Student: The target is a bacterial NAD-dependent protein deacylase: MKKIAVLTGAGVSAESGIATFRDSNGLWENHRVEDVASPEGFARDPGLVLNFYNQRRAQLHTVEPNAGHHLVAALEEDYNVTVITQNIDDLHERAGSTNIIHLHGELLKARPARGDGEVVNWTGDIKLGDTDDKGVQMRPHIVWFGEGVPEIENAAEVVSEADLIIIIGTSMQVYPAAGLVGYAANSVPVVYIDPKPTISYELKRRGNIHLIEKGGSEGMALARKMLPELLND

The starting nanobody, numbered sequentially like the target, is: ELQLVESGGGLVQAGGSLTVSCAASGFSFRLFDMGWSRQAPGKERELVAAIRTFGDTNYADTVKGRFTISRDNAKNTLYLQMNSLKPEDTAMYYCAKIDSLFGFRGEYWGQGTQVTVSG

Backbone model:
């Protein structure tokens, strides 16, 4: 079966009602991002940070996958699909995708705040005083500013082996899609689904980029129709 | 742990040259855009050079033609070659990892290396 890498971002989950964008004041859910998405912010006020992510985790239990998620999952009927997502929600999993790389971690997982302890499933609140077996405070398994992205090398390898790349709900202009696409051979077609796509000079120079100027659900339906010709099936 | 360690700064006379470097560890250097920012006393930090994962570069107008950014992905090292230095190039120079998380763009900086241009 042909290998397809699907790169997704916040745009695919927005139709499900997850508010992940900053407001007009540059705040994320009424918080400065440096206060809730950095190791320094966690050290300064761990209770505030834990509560912020507890609220995001509770919200996740109230939303459902949308047609975009389902159409991505449905590609597995005909192709070997890996989803590489910036999203920390589980909506791709719930829609039936079976091979998913979460670049920035997952709301439904937790890990010890320091050291090399295990990442574990965690579906409820993480509270001050919740520790691993060594007494280390648990934190969300989420990548913050200033931290490494452990899954990025695996993602680059998947892209390097792909026969086709789909980009949906995220920009080709910035990390991670901009960097990852470069690991595929120029002969590999890229289908870019965005209602207002912008392509940088280096991406135009690459070539073999196929634009679909639609939202995620309609765009995925159109993309699926294009795949046999682009893959020479 | 993610670390960016700048070195190679110092005192140099106007018209001279200097190379600063940045050793990166704790992340997959080759997969991220990198840059050099500088901050002079009493001024805001400004990005002076950026380099994409596959080598494309961009420069602030004030340094274009005089500064060259480069990267060695095998050594996890970022470089800035500065030629034809002017007193207004005097600043703390910071290596920057360029991040995008949760719809926000951010930079993670090292501690910096001082470049002072006399004359």
């Amino acid at each position: 079966m042909k290998k397809i890498a699907v790169l997704t971002g916040a745009g695919v989950s927005a139709e499900s009602g997850i508010a992940t964008f900053r407001d007009s004041n540059g705040l994320w859910e009424n918080h400065r991002v440096e206060d809730v998405a950095s190791p320094e912010g966690f050290a300064r006020d761990p209770g505030l940070v834990l509560n912020f992510y507890n609220q995001r985790r509770a919200q996740l239990h109230t939303v459902e996958p949308n047609a975009g998620h389902h159409l991505v999952a449905a590609l597995e009927e005909d192709y070997n699909v890996t989803v590489i997502t910036q999203n920390i929600d589980d909506l791709h999993e719930r829609a039936g995708s079976t091979n998913i790389i979460h670049l920035h971690g997952e709301l439904l997982k937790a890990r010890p705040a320091r050291g090399d302890g295990e990442v574990v499933n965690w579906t409820g609140d993480i509270k001050l005083g919740d520790t691993d077996d060594k007494g280390v405070q648990m934190r969300p398994h989420i990548v913050w500013f200033g931290e490494g992205v452990p899954e990025i090398e695996n993602a680059a390898e998947v892209v390097s082996e792909a026969d086709l790349i789909i980009i949906i709900g995220t920009s080709m202009q910035v990390y991670p899609a901009a960097g990852l696409v470069g690991y595929a051979a120029n002969s590999v077609p890229v289908v870019y689904i965005d209602p207002k796509p912008t392509i940088s000079y280096e991406l135009k120079r690459r070539g073999n980029i196929h634009l679909i100027e639609k939202g995620g659900s309609e765009g995925m339906a159109l993309a699926r129709k294009m795949l046999p010709e682009l893959l020479n099936d | 742990e993610l670390q960016l360690v700048e070195s190679g700064g110092g005192l140099v006379q106007a018209g001279g040259s200097l190379t600063v470097s940045c050793a990166a560890s704790g992340f997959s250097f080759r997969l991220f855009d990198m840059g050099w920012s500088r901050q002079a006393p009493g001024k805001e930090r400004e990005l002076v050079a950026a380099i994409r994962t596959f080598g494309d570069t961009n420069y602030a107008d004030t340094v274009k033609g005089r500064f060259t950014i480069s990267r060695d992905n095998a050594k996890n090292t970022l470089y800035l070659q500065m030629n034809s230095l002017k007193p207004e190039d005097t600043a703390m120079y910071y290596c920057a990892k360029i991040d995008s998380l949760f719809g926000f763009r951010g930079e993670y900086w090292g501690q910096g290396t001082q470049v002072t241009v006399s004359g």

Tutor: All structures and outcomes here are computed predictions, unverified by measurement.

Student: The binder's framework residue Y108 rests against target G146. What happens to binding with Y108L?

Tutor: Binding probably deteriorates. Leucine only grazes G146, perhaps lacking the ring's reach. The starting design remains the parent, the best so far.

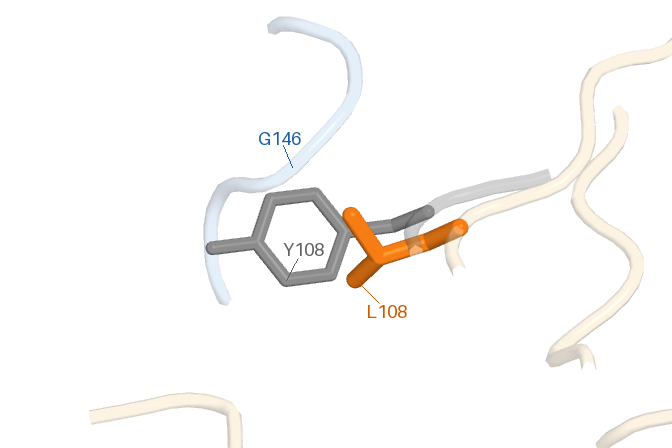
Y108L beside target G146, with the old side chain gray, the new orange and the target blue. In every panel, a dashed line is a polar contact in that particular model; the description keeps to bonds found in a majority of the models.

Student: Binder S100 grazes target H104 and Y175, while F104, also in CDR3, contacts target R22, G26, L27, W28 and V33. Would you expect S100W+F104L to loosen the hold?

Tutor: No, the predicted hold is about unchanged, so the parent stays. Tryptophan meets target V174 and Y175, while leucine keeps only V33. Gain and loss may cancel.

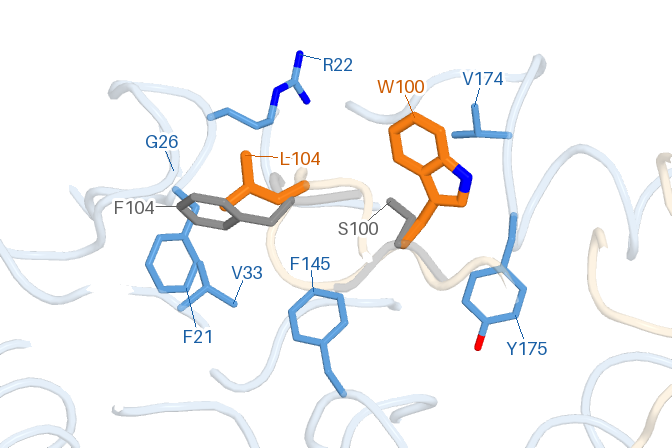
S100W+F104L with target V33, V174 and Y175.

Student: Does F104D, at that same patch, make the association less stable?

Tutor: Yes, it is predicted to be less stable, and no reliable pose emerges. A short, charged side chain probably suits this largely nonpolar patch poorly.

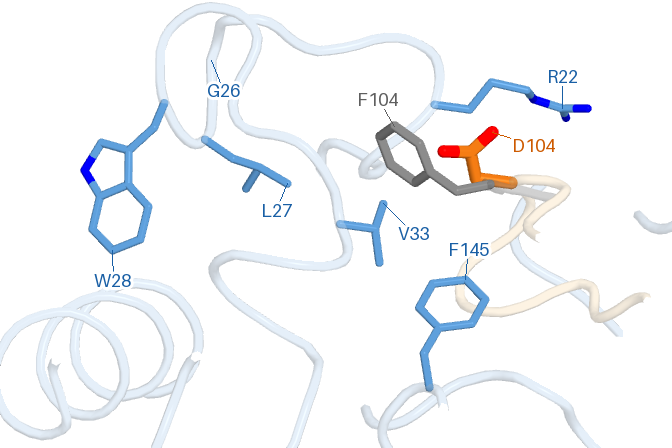
F104D with target R22, W28 and V33.

Student: Binder G106 in CDR3 skims target F145. What happens with F104L+G106R?

Tutor: Binding probably stays level, and neither replacement is kept. Leucine meets target F21 and V33, and arginine lies against F145, possibly offsetting the lost ring.

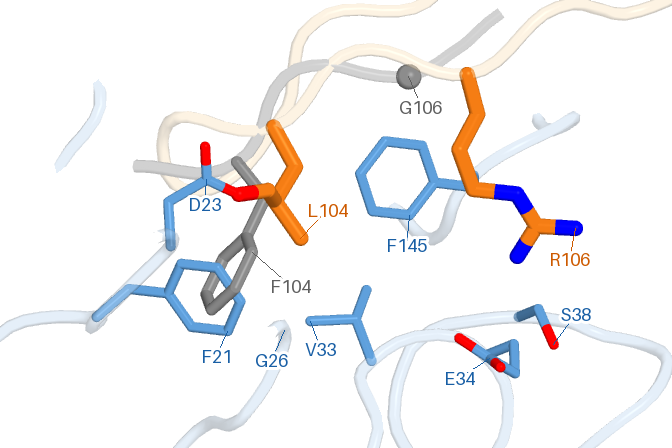
F104L+G106R with target F21, V33 and F145.

Student: In CDR1, L31 touches target I152 and Y183; in CDR3, L101 touches target H104, V143, W144 and F145. Would L31R+L101N loosen the hold?

Tutor: Yes, the modelled hold loosens greatly, leaving no trustworthy pose. Polar groups probably fit these hydrophobic sites badly, though either replacement could be responsible.

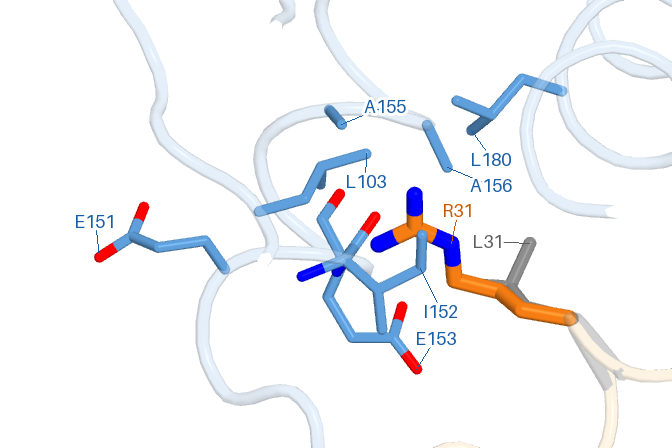
L31R, overlaid on the parent's pose, near target I152 and L180.

Student: CDR1's F32 leans on target Y175. Does F32Y destabilize the association?

Tutor: No, the predicted association becomes more stable, making this the parent. Tyrosine keeps the Y175 contact. Binder R30 gains a hydrogen bond to target G182's backbone, while binder S28 loses its bond to target E153. These shifts don't clearly explain the gain.

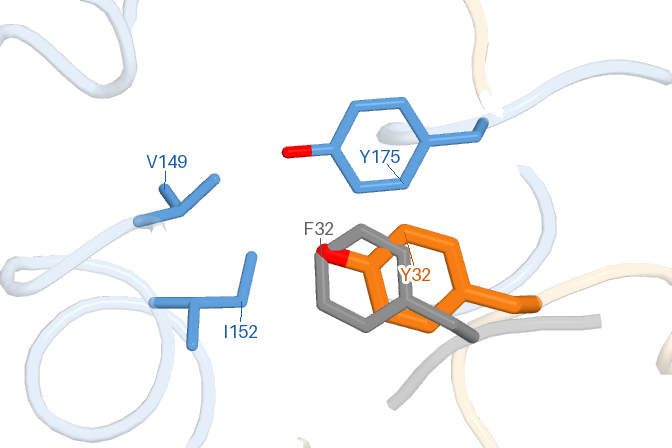
F32Y with target V149, I152 and Y175.

Student: Binder L101 still sits among target H104, V143, W144 and F145. What happens with L101I?

Tutor: Binding probably deteriorates sharply. Isoleucine keeps H104 and F145 but loses V143 and W144. Both residues are hydrophobic and equal in size, so branching nearer the backbone likely spoils the fit.

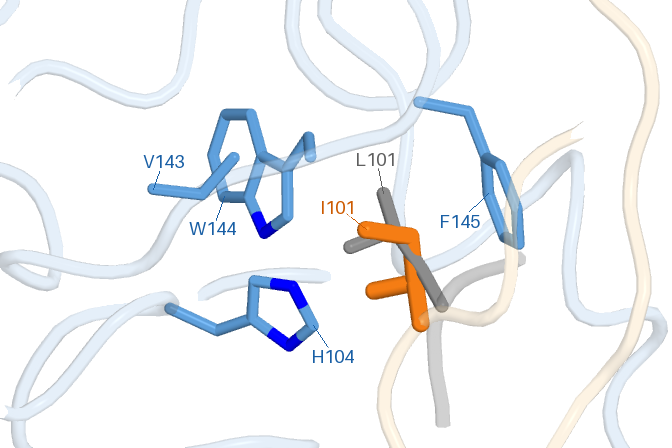
L101I with target H104, V143, W144 and F145.

Student: Binder Y32 touches target Y175, and CDR2's F54 touches target A178, V181 and L203. Would Y32L+F54N loosen the hold?

Tutor: Yes, severely in the prediction, with no dependable pose. Removing both rings probably sacrifices nonpolar contact, but their shares cannot be separated.

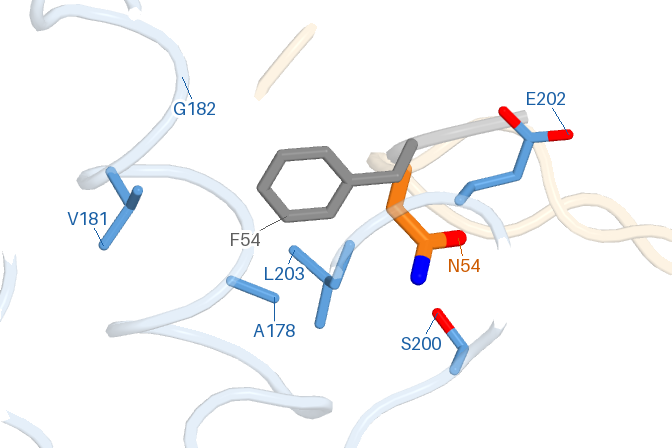
F54N, overlaid on the parent's pose, near target A178, V181 and L203.

Student: Binder R30 bonds to target G182's backbone and lies along Y183; binder S100 skims target H104 and Y175. Does R30L+S100T make the association less stable?

Tutor: Yes, computed stability falls. Leucine retains Y183 without the hydrogen bond, threonine adds little, and binder F54 loses target V181. The missing bond is a plausible cause.

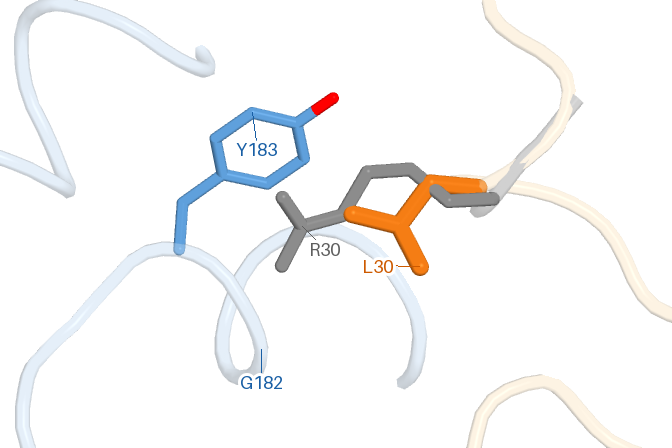
R30L with target G182 and Y183.

Student: Binder F104 now contacts target R22, G26, W28, V33 and F145, and binder G106 grazes F145. What happens with F104I+G106L?

Tutor: Binding probably deteriorates. Isoleucine meets target F21 and V33, and leucine meets V33 and F145. That apparently fails to replace the ring's broad coverage.

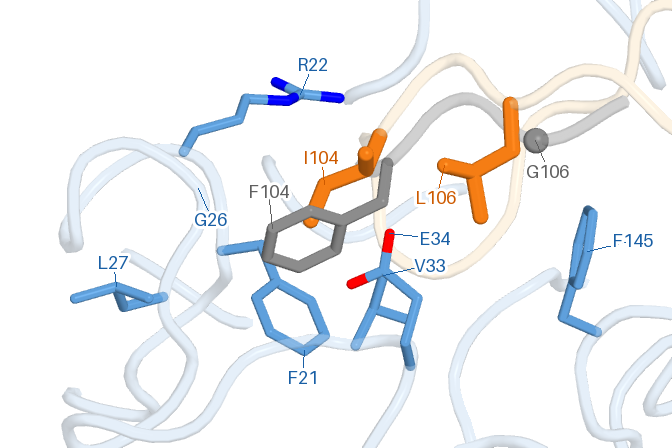
F104I+G106L with target F21, V33 and F145.

Student: CDR2's R52 hydrogen-bonds to target Q173's backbone, and CDR3's D99 touches target F145. Would you expect R52N+D99F to loosen the hold?

Tutor: No, it is predicted to tighten, and both replacements enter the parent. Asparagine preserves the bond, while phenylalanine reaches target Y175 as well as F145. Binder D33 also gains a bond to Y175's backbone. A ring probably suits these aromatic neighbours better than a carboxylate, though neither replacement is tested alone.

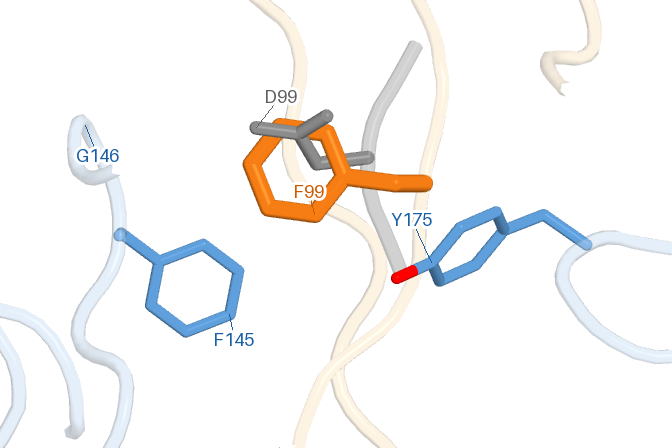
D99F with target F145, G146 and Y175.

Student: Binder L31 now nestles against target I152, G179, L180 and Y183, while CDR3's G103 brushes target R22. Does L31S+G103E destabilize the association?

Tutor: Yes, predicted stability drops steeply, and the pose is uncertain. Serine may leave the hydrophobic site unfilled, or losing glycine may strain the loop.

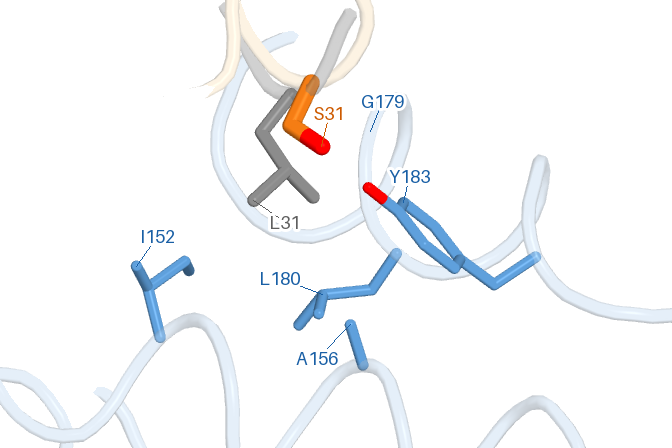
L31S, overlaid on the parent's pose, near target I152, L180 and Y183.

Student: CDR1's S28 again hydrogen-bonds to target E153, and binder G106 hardly reaches target F145. What happens with S28T+G106R?

Tutor: Binding probably improves, and this becomes the parent. Threonine keeps the bond, while arginine lies against F145 and forms a salt bridge with target E34. That bridge, absent in the earlier F104L+G106R round, may help, although threonine could contribute too.

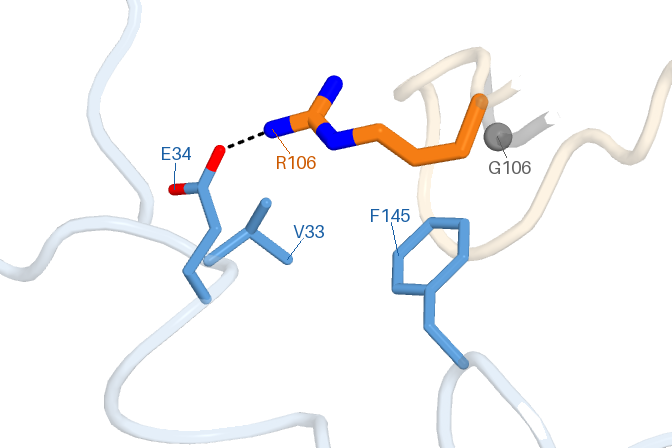
G106R with target V33, E34 and F145.

Student: Binder L31 touches target I152, G179 and Y183, and binder F104 still spans its patch around target W28. Would L31F+F104L loosen the hold?

Tutor: Yes, the modelled hold loosens. Phenylalanine adds target L180, but leucine reaches only target F21 and V33, and binder T28 and D33 lose their hydrogen bonds. Since F104L is tolerated in earlier pairs, the bulkier F31 may be displacing CDR1.

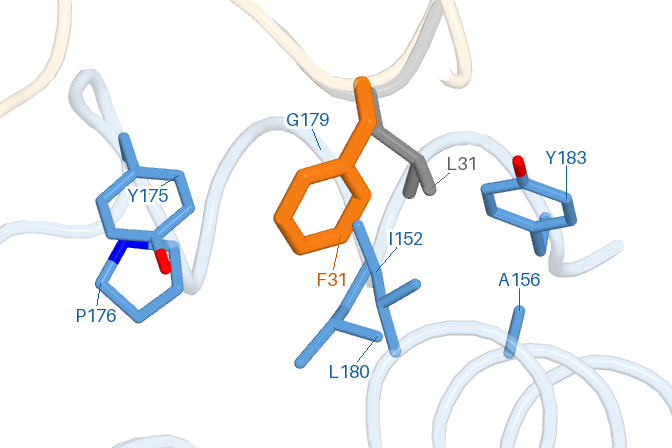
L31F with target I152, L180 and Y183.

Student: Binder F99 contacts target F145, V149 and Y175, with binder F104 placed as before. Does F99E+F104N make the association less stable?

Tutor: Yes, it is expected to be less stable. Glutamate bonds to target G146's backbone but loses V149 and Y175. Asparagine gives up target R22 and W28, and the salt bridge to E34 disappears. The new bond probably cannot repay those losses.

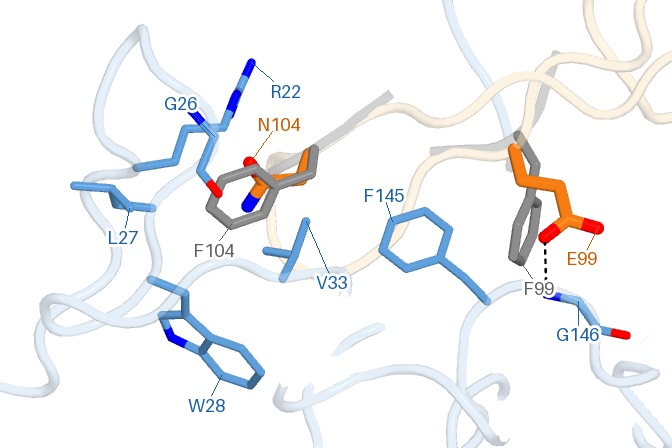
F99E+F104N with target G26, V33, F145 and G146.

Student: And what happens when that same ring beside target F145, V149 and Y175 gains a hydroxyl, through F99Y?

Tutor: Binding probably stays level, so the parent stands. Tyrosine keeps F145 and Y175 and trades V149 for a bond to target G146's backbone, while binder Y108 loses its own bond there. The exchange seems even.

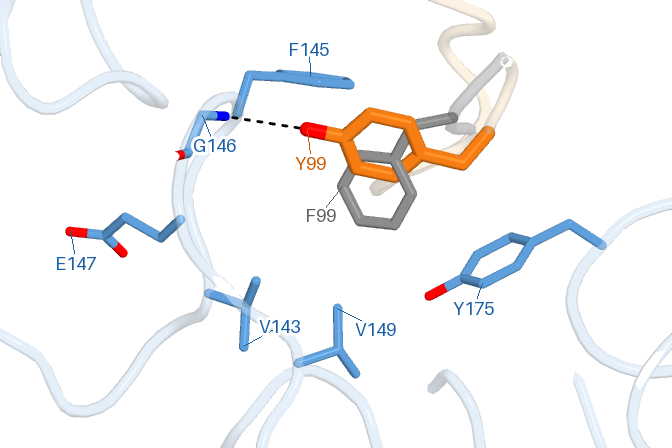
F99Y with target F145, G146 and Y175.

Student: Which design is best overall?

Tutor: The one carrying S28T+F32Y+R52N+D99F+G106R, predicted to bind far better than the start: ELQLVESGGGLVQAGGSLTVSCAASGFTFRLYDMGWSRQAPGKERELVAAINTFGDTNYADTVKGRFTISRDNAKNTLYLQMNSLKPEDTAMYYCAKIFSLFGFRREYWGQGTQVTVSG

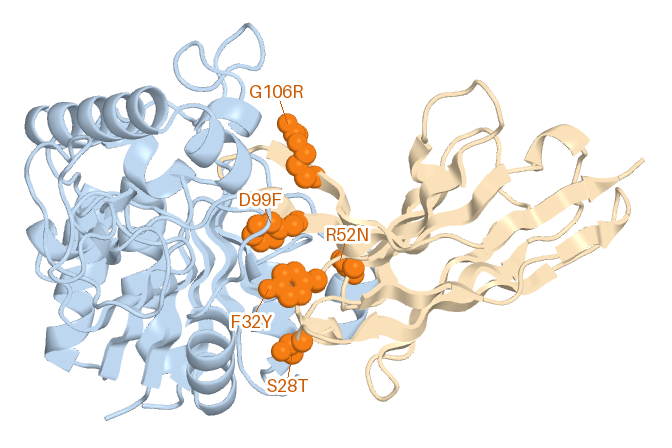
The final complex, with the target pale blue, the binder pale orange and the replaced side chains as orange spheres.

Student: What does this target want from a binder?

Tutor: The predictions favor a hydrophobic, carefully shaped CDR3. That means leucine at 101 against target V143 and W144, an aromatic ring at 99 against target F145 and Y175, and phenylalanine at 104, where leucine is sometimes tolerated. Arginine at 106 can pair with target E34. Binder F102 also makes broad nonpolar contact, but is never varied.

In CDR1 and CDR2, they favor leucine at 31, tyrosine at 32 and phenylalanine at 54, with hydrogen-bonding side chains at 28, 30 and 52. Much of this rests on paired replacements, so individual roles are tentative.

They argue against isoleucine at 101, aspartate at 104 and leucine at 108, and, less directly, against polar side chains at 31, 54 and 101.